Engineer: What is the target, and where does the antibody sit on it?

Analyst: It is a globin from Catenulisporales. The site spans helices and neighbouring loops, mixing hydrophobic side chains with several acidic ones. Every structure and binding outcome discussed here is a model's prediction, not a measurement.

Engineer: The target sequence is: MSESQNQSQWERVGGEAAIKAVLDRFYEGVLDEPQLAGFFESVAVDDIKPHMAEVLQVVLGGPGARTDIDLAGYLTEAHADLGVSLSDFELTGKVLLDTLEEFSVPDDIVETIEGVLATVQPFVVAA

The starting antibody Fv is: VH: QVQLLESGGGLVQPGGSLRLSCAASGFDLSFYTMSWVRQAPGKGLEWVSGITPGFAKKYYADSVKGRFTISRDNSKNTLYLQMNSLRAEDTAVYYCARARVDSKDSYYLDYWGQGTLVTVSS VL: QSVLTQPPSASGTPGQRVTISCSGSSSLLGVTAVSWYQQLPGTAPKLLIYKDNERPSGVPDRFSGSKSGTSASLAISGLQSEDEADYYCSAFDISRRALVFGGGTKLTVL

Predicted structure:
Amino acid sequence: MSESQNQSQWERVGGEAAIKAVLDRFYEGVLDEPQLAGFFESVAVDDIKPHMAEVLQVVLGGPGARTDIDLAGYLTEAHADLGVSLSDFELTGKVLLDTLEEFSVPDDIVETIEGVLATVQPFVVAA
Amino acid sequence: QVQLLESGGGLVQPGGSLRLSCAASGFDLSFYTMSWVRQAPGKGLEWVSGITPGFAKKYYADSVKGRFTISRDNSKNTLYLQMNSLRAEDTAVYYCARARVDSKDSYYLDYWGQGTLVTVSS
Amino acid sequence: QSVLTQPPSASGTPGQRVTISCSGSSSLLGVTAVSWYQQLPGTAPKLLIYKDNERPSGVPDRFSGSKSGTSASLAISGLQSEDEADYYCSAFDISRRALVFGGGTKLTVL
Repeated sequence: MSESQNQSQWERVGGEAAIKAVLDRFYEGVLDEPQLAGFFESVAVDDIKPHMAEVLQVVLGGPGARTDIDLAGYLTEAHADLGVSLSDFELTGKVLLDTLEEFSVPDDIVETIEGVLATVQPFVVAA
Repeated sequence: QVQLLESGGGLVQPGGSLRLSCAASGFDLSFYTMSWVRQAPGKGLEWVSGITPGFAKKYYADSVKGRFTISRDNSKNTLYLQMNSLRAEDTAVYYCARARVDSKDSYYLDYWGQGTLVTVSS
Repeated sequence: QSVLTQPPSASGTPGQRVTISCSGSSSLLGVTAVSWYQQLPGTAPKLLIYKDNERPSGVPDRFSGSKSGTSASLAISGLQSEDEADYYCSAFDISRRALVFGGGTKLTVL
């Protein structure tokens, strides 16, 4: 009990290396979905992964997590005019959660990420 | 400390091209919408272009659409404006600015550079 | 096109209160917040007011903003000679994803 109280969820999932592996697999899954792949025709996934990794570091309480990011503003502007539907968002979330399960990510960390997905939905999904 | 520094202005003939740069420091440019705003001599402010973070959607004033291209290089923390087919009415000081967006109904420019002068003249 | 209208000039004497108006359409000021920018002679603009009435850190509280319907106002109380500048209102046009500026108001301190 005492040792896990001092480790962040970021450290418990395996830190930067583990998150990179999760994100590599996640974006493979996203690009394999015909419904989602079209969003990435004009942007390289490698340009997006570092931002996603920084967001996960903040969410999971990683050491050195940025404290100066306006996450709501970033997500709103990053998804502006893309036309992301609720169905697109839900499929993306499913791909992420399936990836976390594939990597045997602890249940409490999966629950944290599920909660964040619910919180950020209104900033991502087109009005 | 947030700073924005524009460069690349100068004298150019009509029909010519210039690329403006805006070096950002004190923040990560890749997490923000960035904008170019210009001011012709003795005139008011005119929004020119903006680029969103992430998927990098690009938006332009009608007066420059098709001639100007906004871009960024996140590895250099630098914003660019490629200006082609320049006209006399493009003569202005060009400012780079950082946007804040709290919601879809709030959009403002919280930090500005000092500007770089572009003169389009024969 | 979306337009924000400001008086081209305003004036006052030190110690007075001056207001600068900004009007626009219901599809602009009726649905988005106004921001105000100060441009001192020979310098870049600086953010003065955002979200209709908020001041960034370092802006004195003698600067205040308000908005009602399609009309916004910048008020400067206790006018000082260093307030002599151009003032611009601005709002976001959601449909075009474009920022709109008013034509500017030149404030002279007599």

Numbering runs sequentially along each chain, not by an antibody scheme. What does heavy F31D do?

Analyst: Predicted affinity is far lower. Heavy Phe31, in CDR-H1, rests against target His51, Glu54, Ile69 and Tyr74, while the mutant has no reliable placement. Aspartate probably fails by giving up that broad surface and bringing negative charge near Glu54.

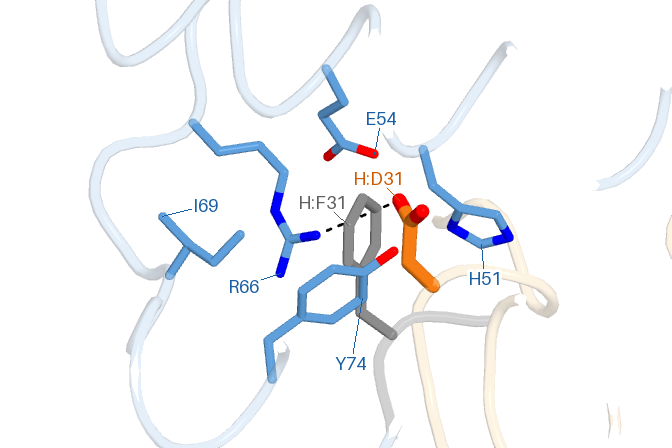
Heavy F31D with target His51, Glu54, Arg66, Ile69 and Tyr74, showing the old side chain in gray, the new one in orange and target residues in blue. The close-ups each come from a single predicted structure, whose polar contacts are dashed; the description keeps to bonds found in a majority of the models.

Engineer: How about heavy T33K, in the same loop?

Analyst: It underperforms badly in silico. Heavy Thr33 sits against target Glu77 and hydrogen-bonds to it. Lysine offers a complementary charge, but the model cannot settle on a complex, so its length may not suit such close quarters.

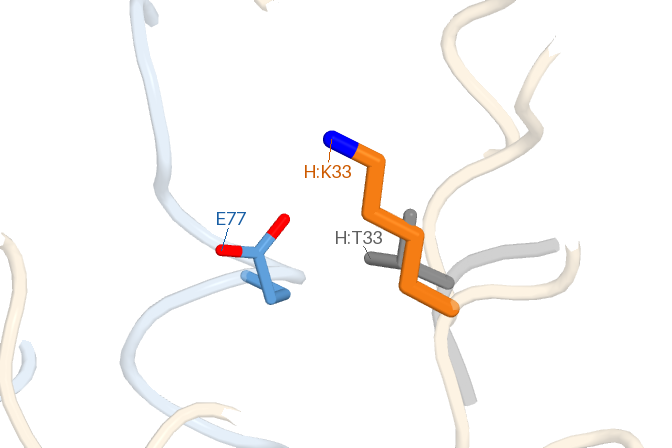
Heavy T33K near target Glu77.

Engineer: And heavy F55A, in CDR-H2?

Analyst: The predicted effect is strongly negative. Heavy Phe55 nestles among target Phe39, Phe40, Val43, Ile48 and Leu82. The mutant's binding mode is uncertain, but a methyl group would presumably leave that hydrophobic patch largely uncovered.

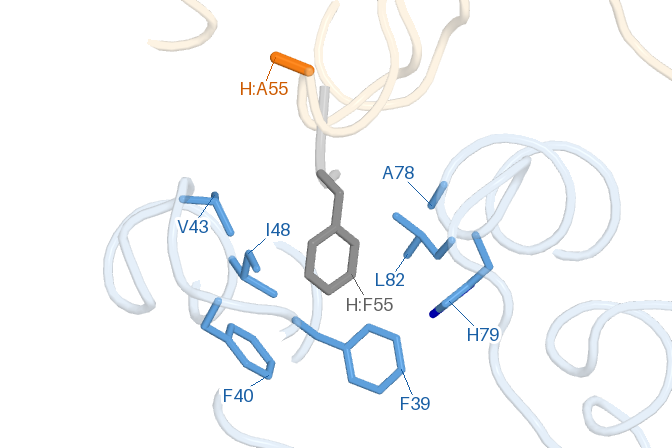
Heavy F55A, laid onto the earlier design's pose, with target Phe39, Phe40, Val43, Ile48 and Leu82.

Engineer: What happens with heavy G54Y?

Analyst: Predicted affinity decreases sharply. Heavy Gly54 only grazes target Val43, Tyr74 and Ala78, and with tyrosine no dependable arrangement emerges. A long, rigid ring tipped with a hydroxyl may not fit the space there.

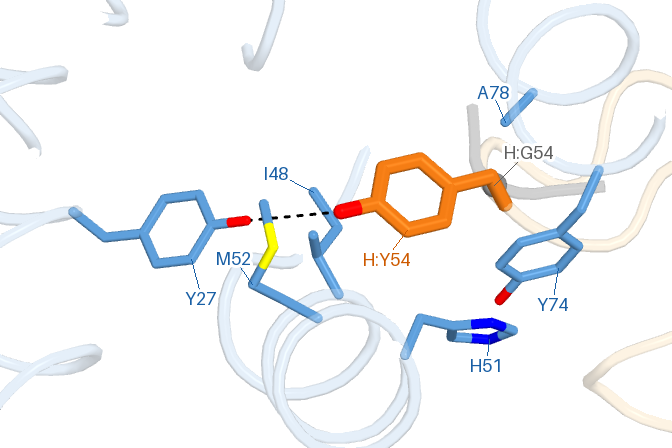
Heavy G54Y with target Ile48, His51, Tyr74 and Ala78.

Engineer: What does heavy T52D give?

Analyst: A mutant that is far inferior by the score. Heavy Thr52, in CDR-H2, lies against target Glu77. The new pose is unresolved, though repulsion between neighbouring carboxylates is a likely cause.

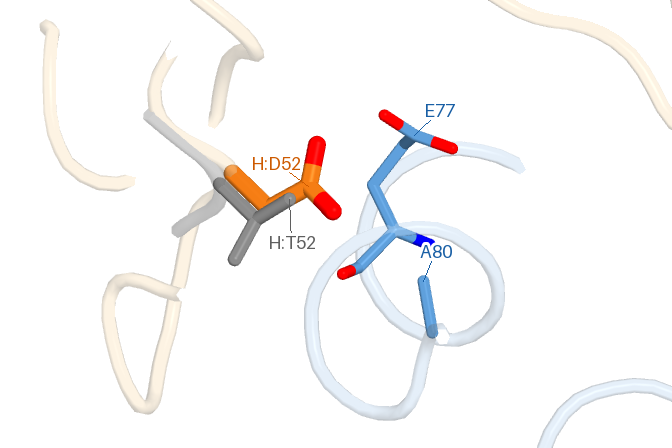
Heavy T52D, laid onto the earlier design's pose, with target Glu77 and Ala80.

Engineer: How does heavy F55M fare?

Analyst: Its predicted affinity is lower. Methionine keeps the phenylalanine's contacts with target Val43 and Leu82 but loses Phe39, Phe40 and Ile48. Heavy Lys57 gains a hydrogen bond to the backbone of target Asp81, which apparently cannot make up for the missing ring.

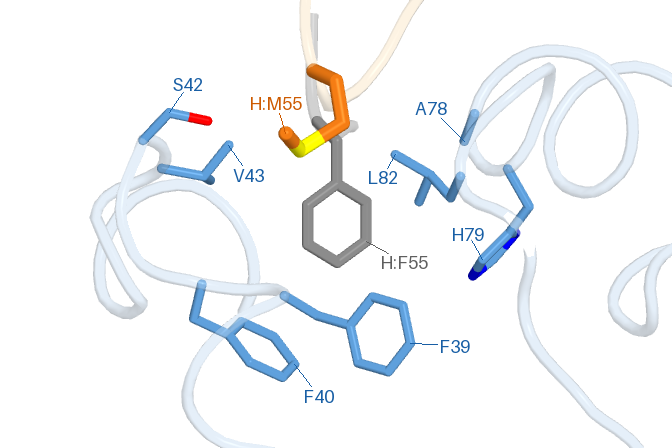
Heavy F55M with target Phe39, Phe40, Val43 and Leu82.

Engineer: What about heavy Y59W?

Analyst: It underperforms by a wide margin in silico. Heavy Tyr59, in CDR-H2, hydrogen-bonds to target Asp81, whereas the tryptophan mutant cannot be placed with confidence. The wider indole may be hard to accommodate.

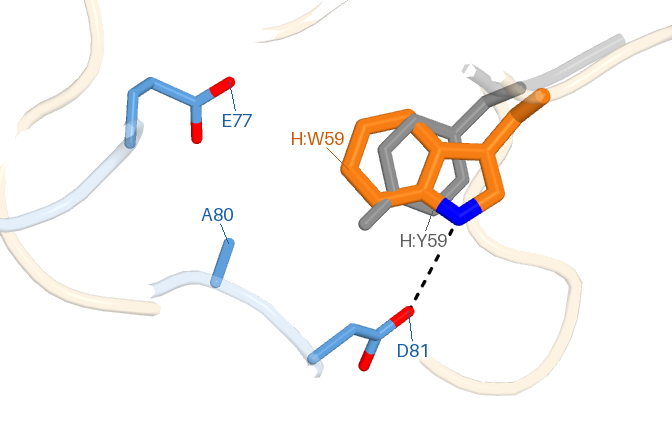
Heavy Y59W with target Glu77, Ala80 and Asp81.

Engineer: And heavy P53S?

Analyst: Predicted affinity drops steeply. Heavy Pro53 presses against target Tyr74, Glu77 and Ala78, and serine yields no trustworthy complex. It plausibly gives up both the proline's nonpolar surface and its restraint on CDR-H2.

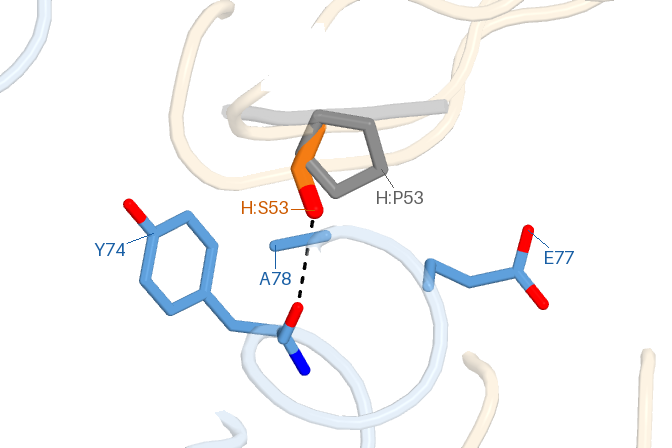
Heavy P53S with target Tyr74, Glu77 and Ala78.

Engineer: What does heavy Y59H do?

Analyst: Predicted affinity is about the same, so the parent sequence remains the starting one. Histidine only brushes target Asp81, where tyrosine makes a hydrogen bond. That bond therefore seems dispensable, at least with a compact polar ring in its place.

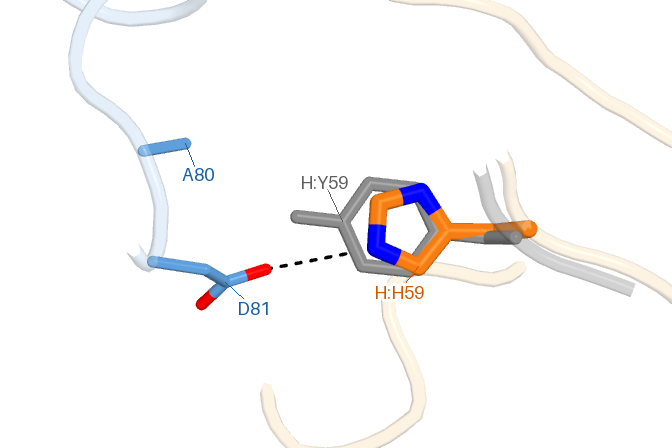
Heavy Y59H with target Ala80 and Asp81.

Engineer: What happens with heavy G54I?

Analyst: It outperforms the parent sequence in silico and is carried forward. Where glycine makes only glancing contact, isoleucine lies against target Ile48, His51, Tyr74 and Ala78, although heavy Phe55 loses touch with Ile48. A branched aliphatic side chain seems to fill a space that tyrosine does not suit.

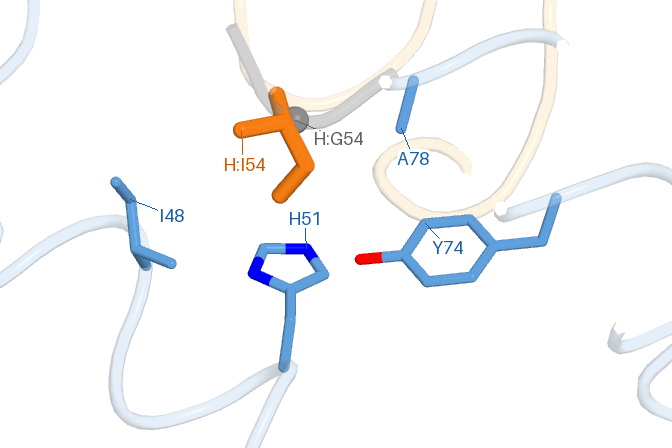
Heavy G54I with target Ile48, His51, Tyr74 and Ala78.

Engineer: On that background, how does heavy F55Y fare?

Analyst: The predicted effect is severely negative. In the parent sequence, heavy Phe55 leans on target Val43 and Leu82; with tyrosine, the pose is in doubt. The added hydroxyl may crowd this hydrophobic patch or be buried without a partner.

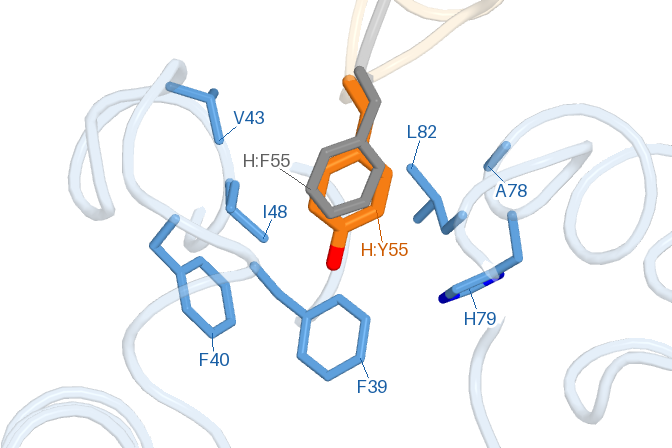
Heavy F55Y with target Phe39, Phe40, Val43, Ile48 and Leu82.

Engineer: And heavy F31T?

Analyst: By the score it is far inferior, and no convincing complex forms. Threonine is probably too small to replace the ring against target His51, Glu54, Ile69 and Tyr74. Since it is neutral, charge need not be the whole explanation for the aspartate result.

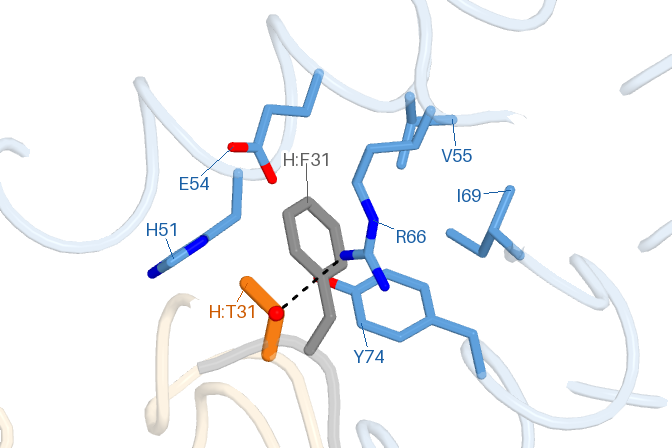
Heavy F31T with target His51, Glu54, Ile69 and Tyr74.

Engineer: What does heavy A99R do, in CDR-H3?

Analyst: Predicted affinity increases, and this edit joins G54I in the parent sequence. Heavy Ala99 has no consistent contact with the target, but arginine forms a salt bridge with target Glu77. Light Arg97, which already pairs with that glutamate, also gains contact with target Ala80. Unlike position 33, this one seems to leave room for a long cation.

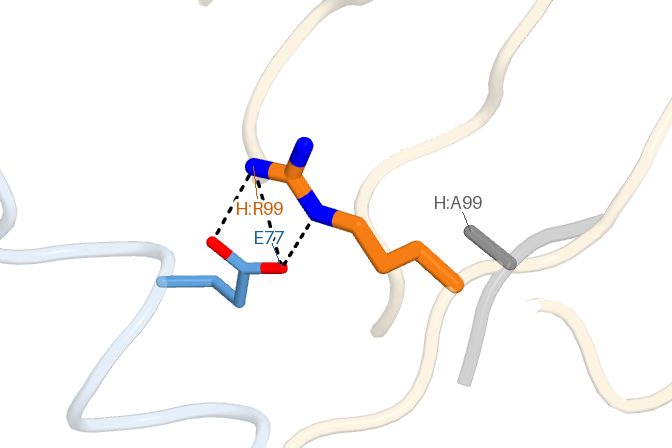
Heavy A99R near target Glu77.

Engineer: How about heavy Y59F?

Analyst: It underperforms the parent sequence in silico. Phenylalanine loses the hydrogen bond to target Asp81 and scarcely reaches it, though heavy Lys104 now meets target Phe123 and light Arg97 meets Asp81. Histidine also lacks the bond without a predicted cost, so the contacts do not fully explain this. Polarity may matter, but the two mutants have different parent sequences.

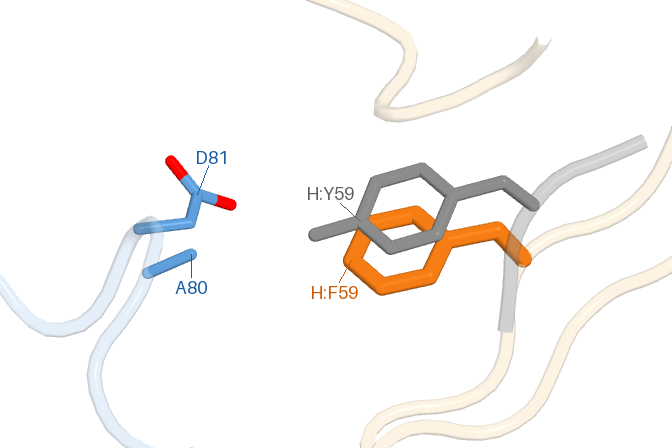
Heavy Y59F with target Ala80 and Asp81.

Engineer: What does heavy F31W give?

Analyst: Predicted affinity is higher, and the edit is kept. Tryptophan retains the contacts with target His51, Glu54, Ile69 and Tyr74 and extends to Val55 and Arg66. Heavy Ser30 trades its packing against His51 for a backbone hydrogen bond to it. Heavy Asp28 loses its salt bridge with Arg66, and heavy Tyr32 its hydrogen bond to the backbone of target Asp68. The broader aromatic surface appears to outweigh those losses.

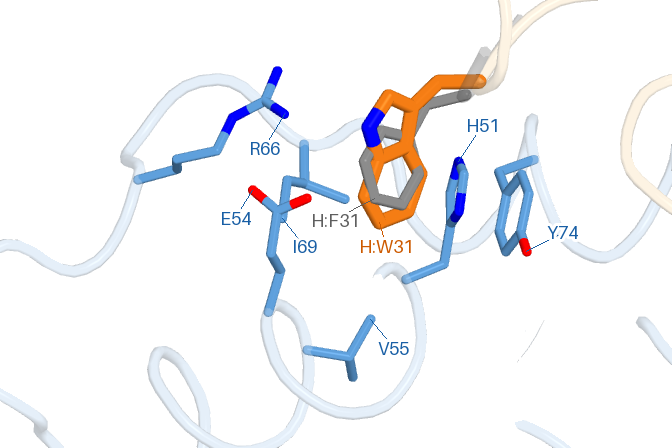
Heavy F31W with target His51, Glu54, Val55, Arg66, Ile69 and Tyr74.

Engineer: Which design is best overall?

Analyst: The one with heavy F31W+G54I+A99R. It far outperforms the starting antibody in silico, and its interface is predicted with confidence.

Its sequence is: VH: QVQLLESGGGLVQPGGSLRLSCAASGFDLSWYTMSWVRQAPGKGLEWVSGITPIFAKKYYADSVKGRFTISRDNSKNTLYLQMNSLRAEDTAVYYCARRRVDSKDSYYLDYWGQGTLVTVSS VL: QSVLTQPPSASGTPGQRVTISCSGSSSLLGVTAVSWYQQLPGTAPKLLIYKDNERPSGVPDRFSGSKSGTSASLAISGLQSEDEADYYCSAFDISRRALVFGGGTKLTVL

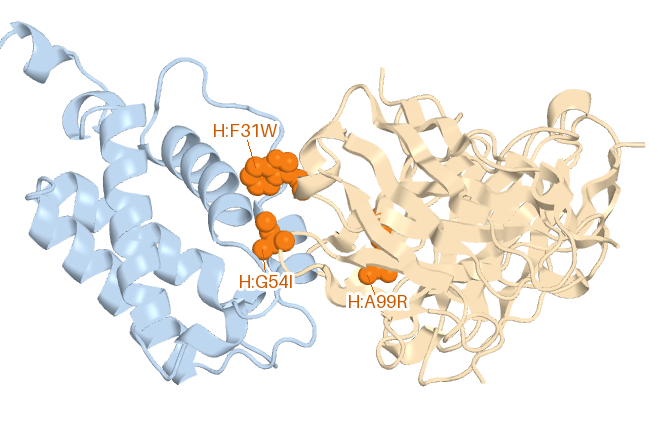
The whole final complex, with the target in pale blue, the binder in pale orange and side chains that differ from the start as orange spheres.

Engineer: So what does this target want from a binder?

Analyst: The predictions favor well-fitted hydrophobic packing alongside partners for the target's acids. On the heavy chain, that means a large aromatic at 31 against target His51, Ile69 and Tyr74, proline at 53, isoleucine at 54 beside target Ile48, and phenylalanine at 55 against target Phe40, Val43 and Leu82.

Target Glu77 is the polar hub, engaged by heavy Thr33, heavy Arg99 and light Arg97. Heavy Arg100 pairs with target Asp70, though no mutant tests it or light Arg97. Facing target Asp81, heavy 59 appears to suit tyrosine or histidine.

The predictions disfavor small polar residues at heavy 31 and 53, lysine at 33, aspartate at 52, tyrosine at 54, and tryptophan or phenylalanine at 59. At heavy 55, alanine, methionine and even tyrosine all lower predicted affinity.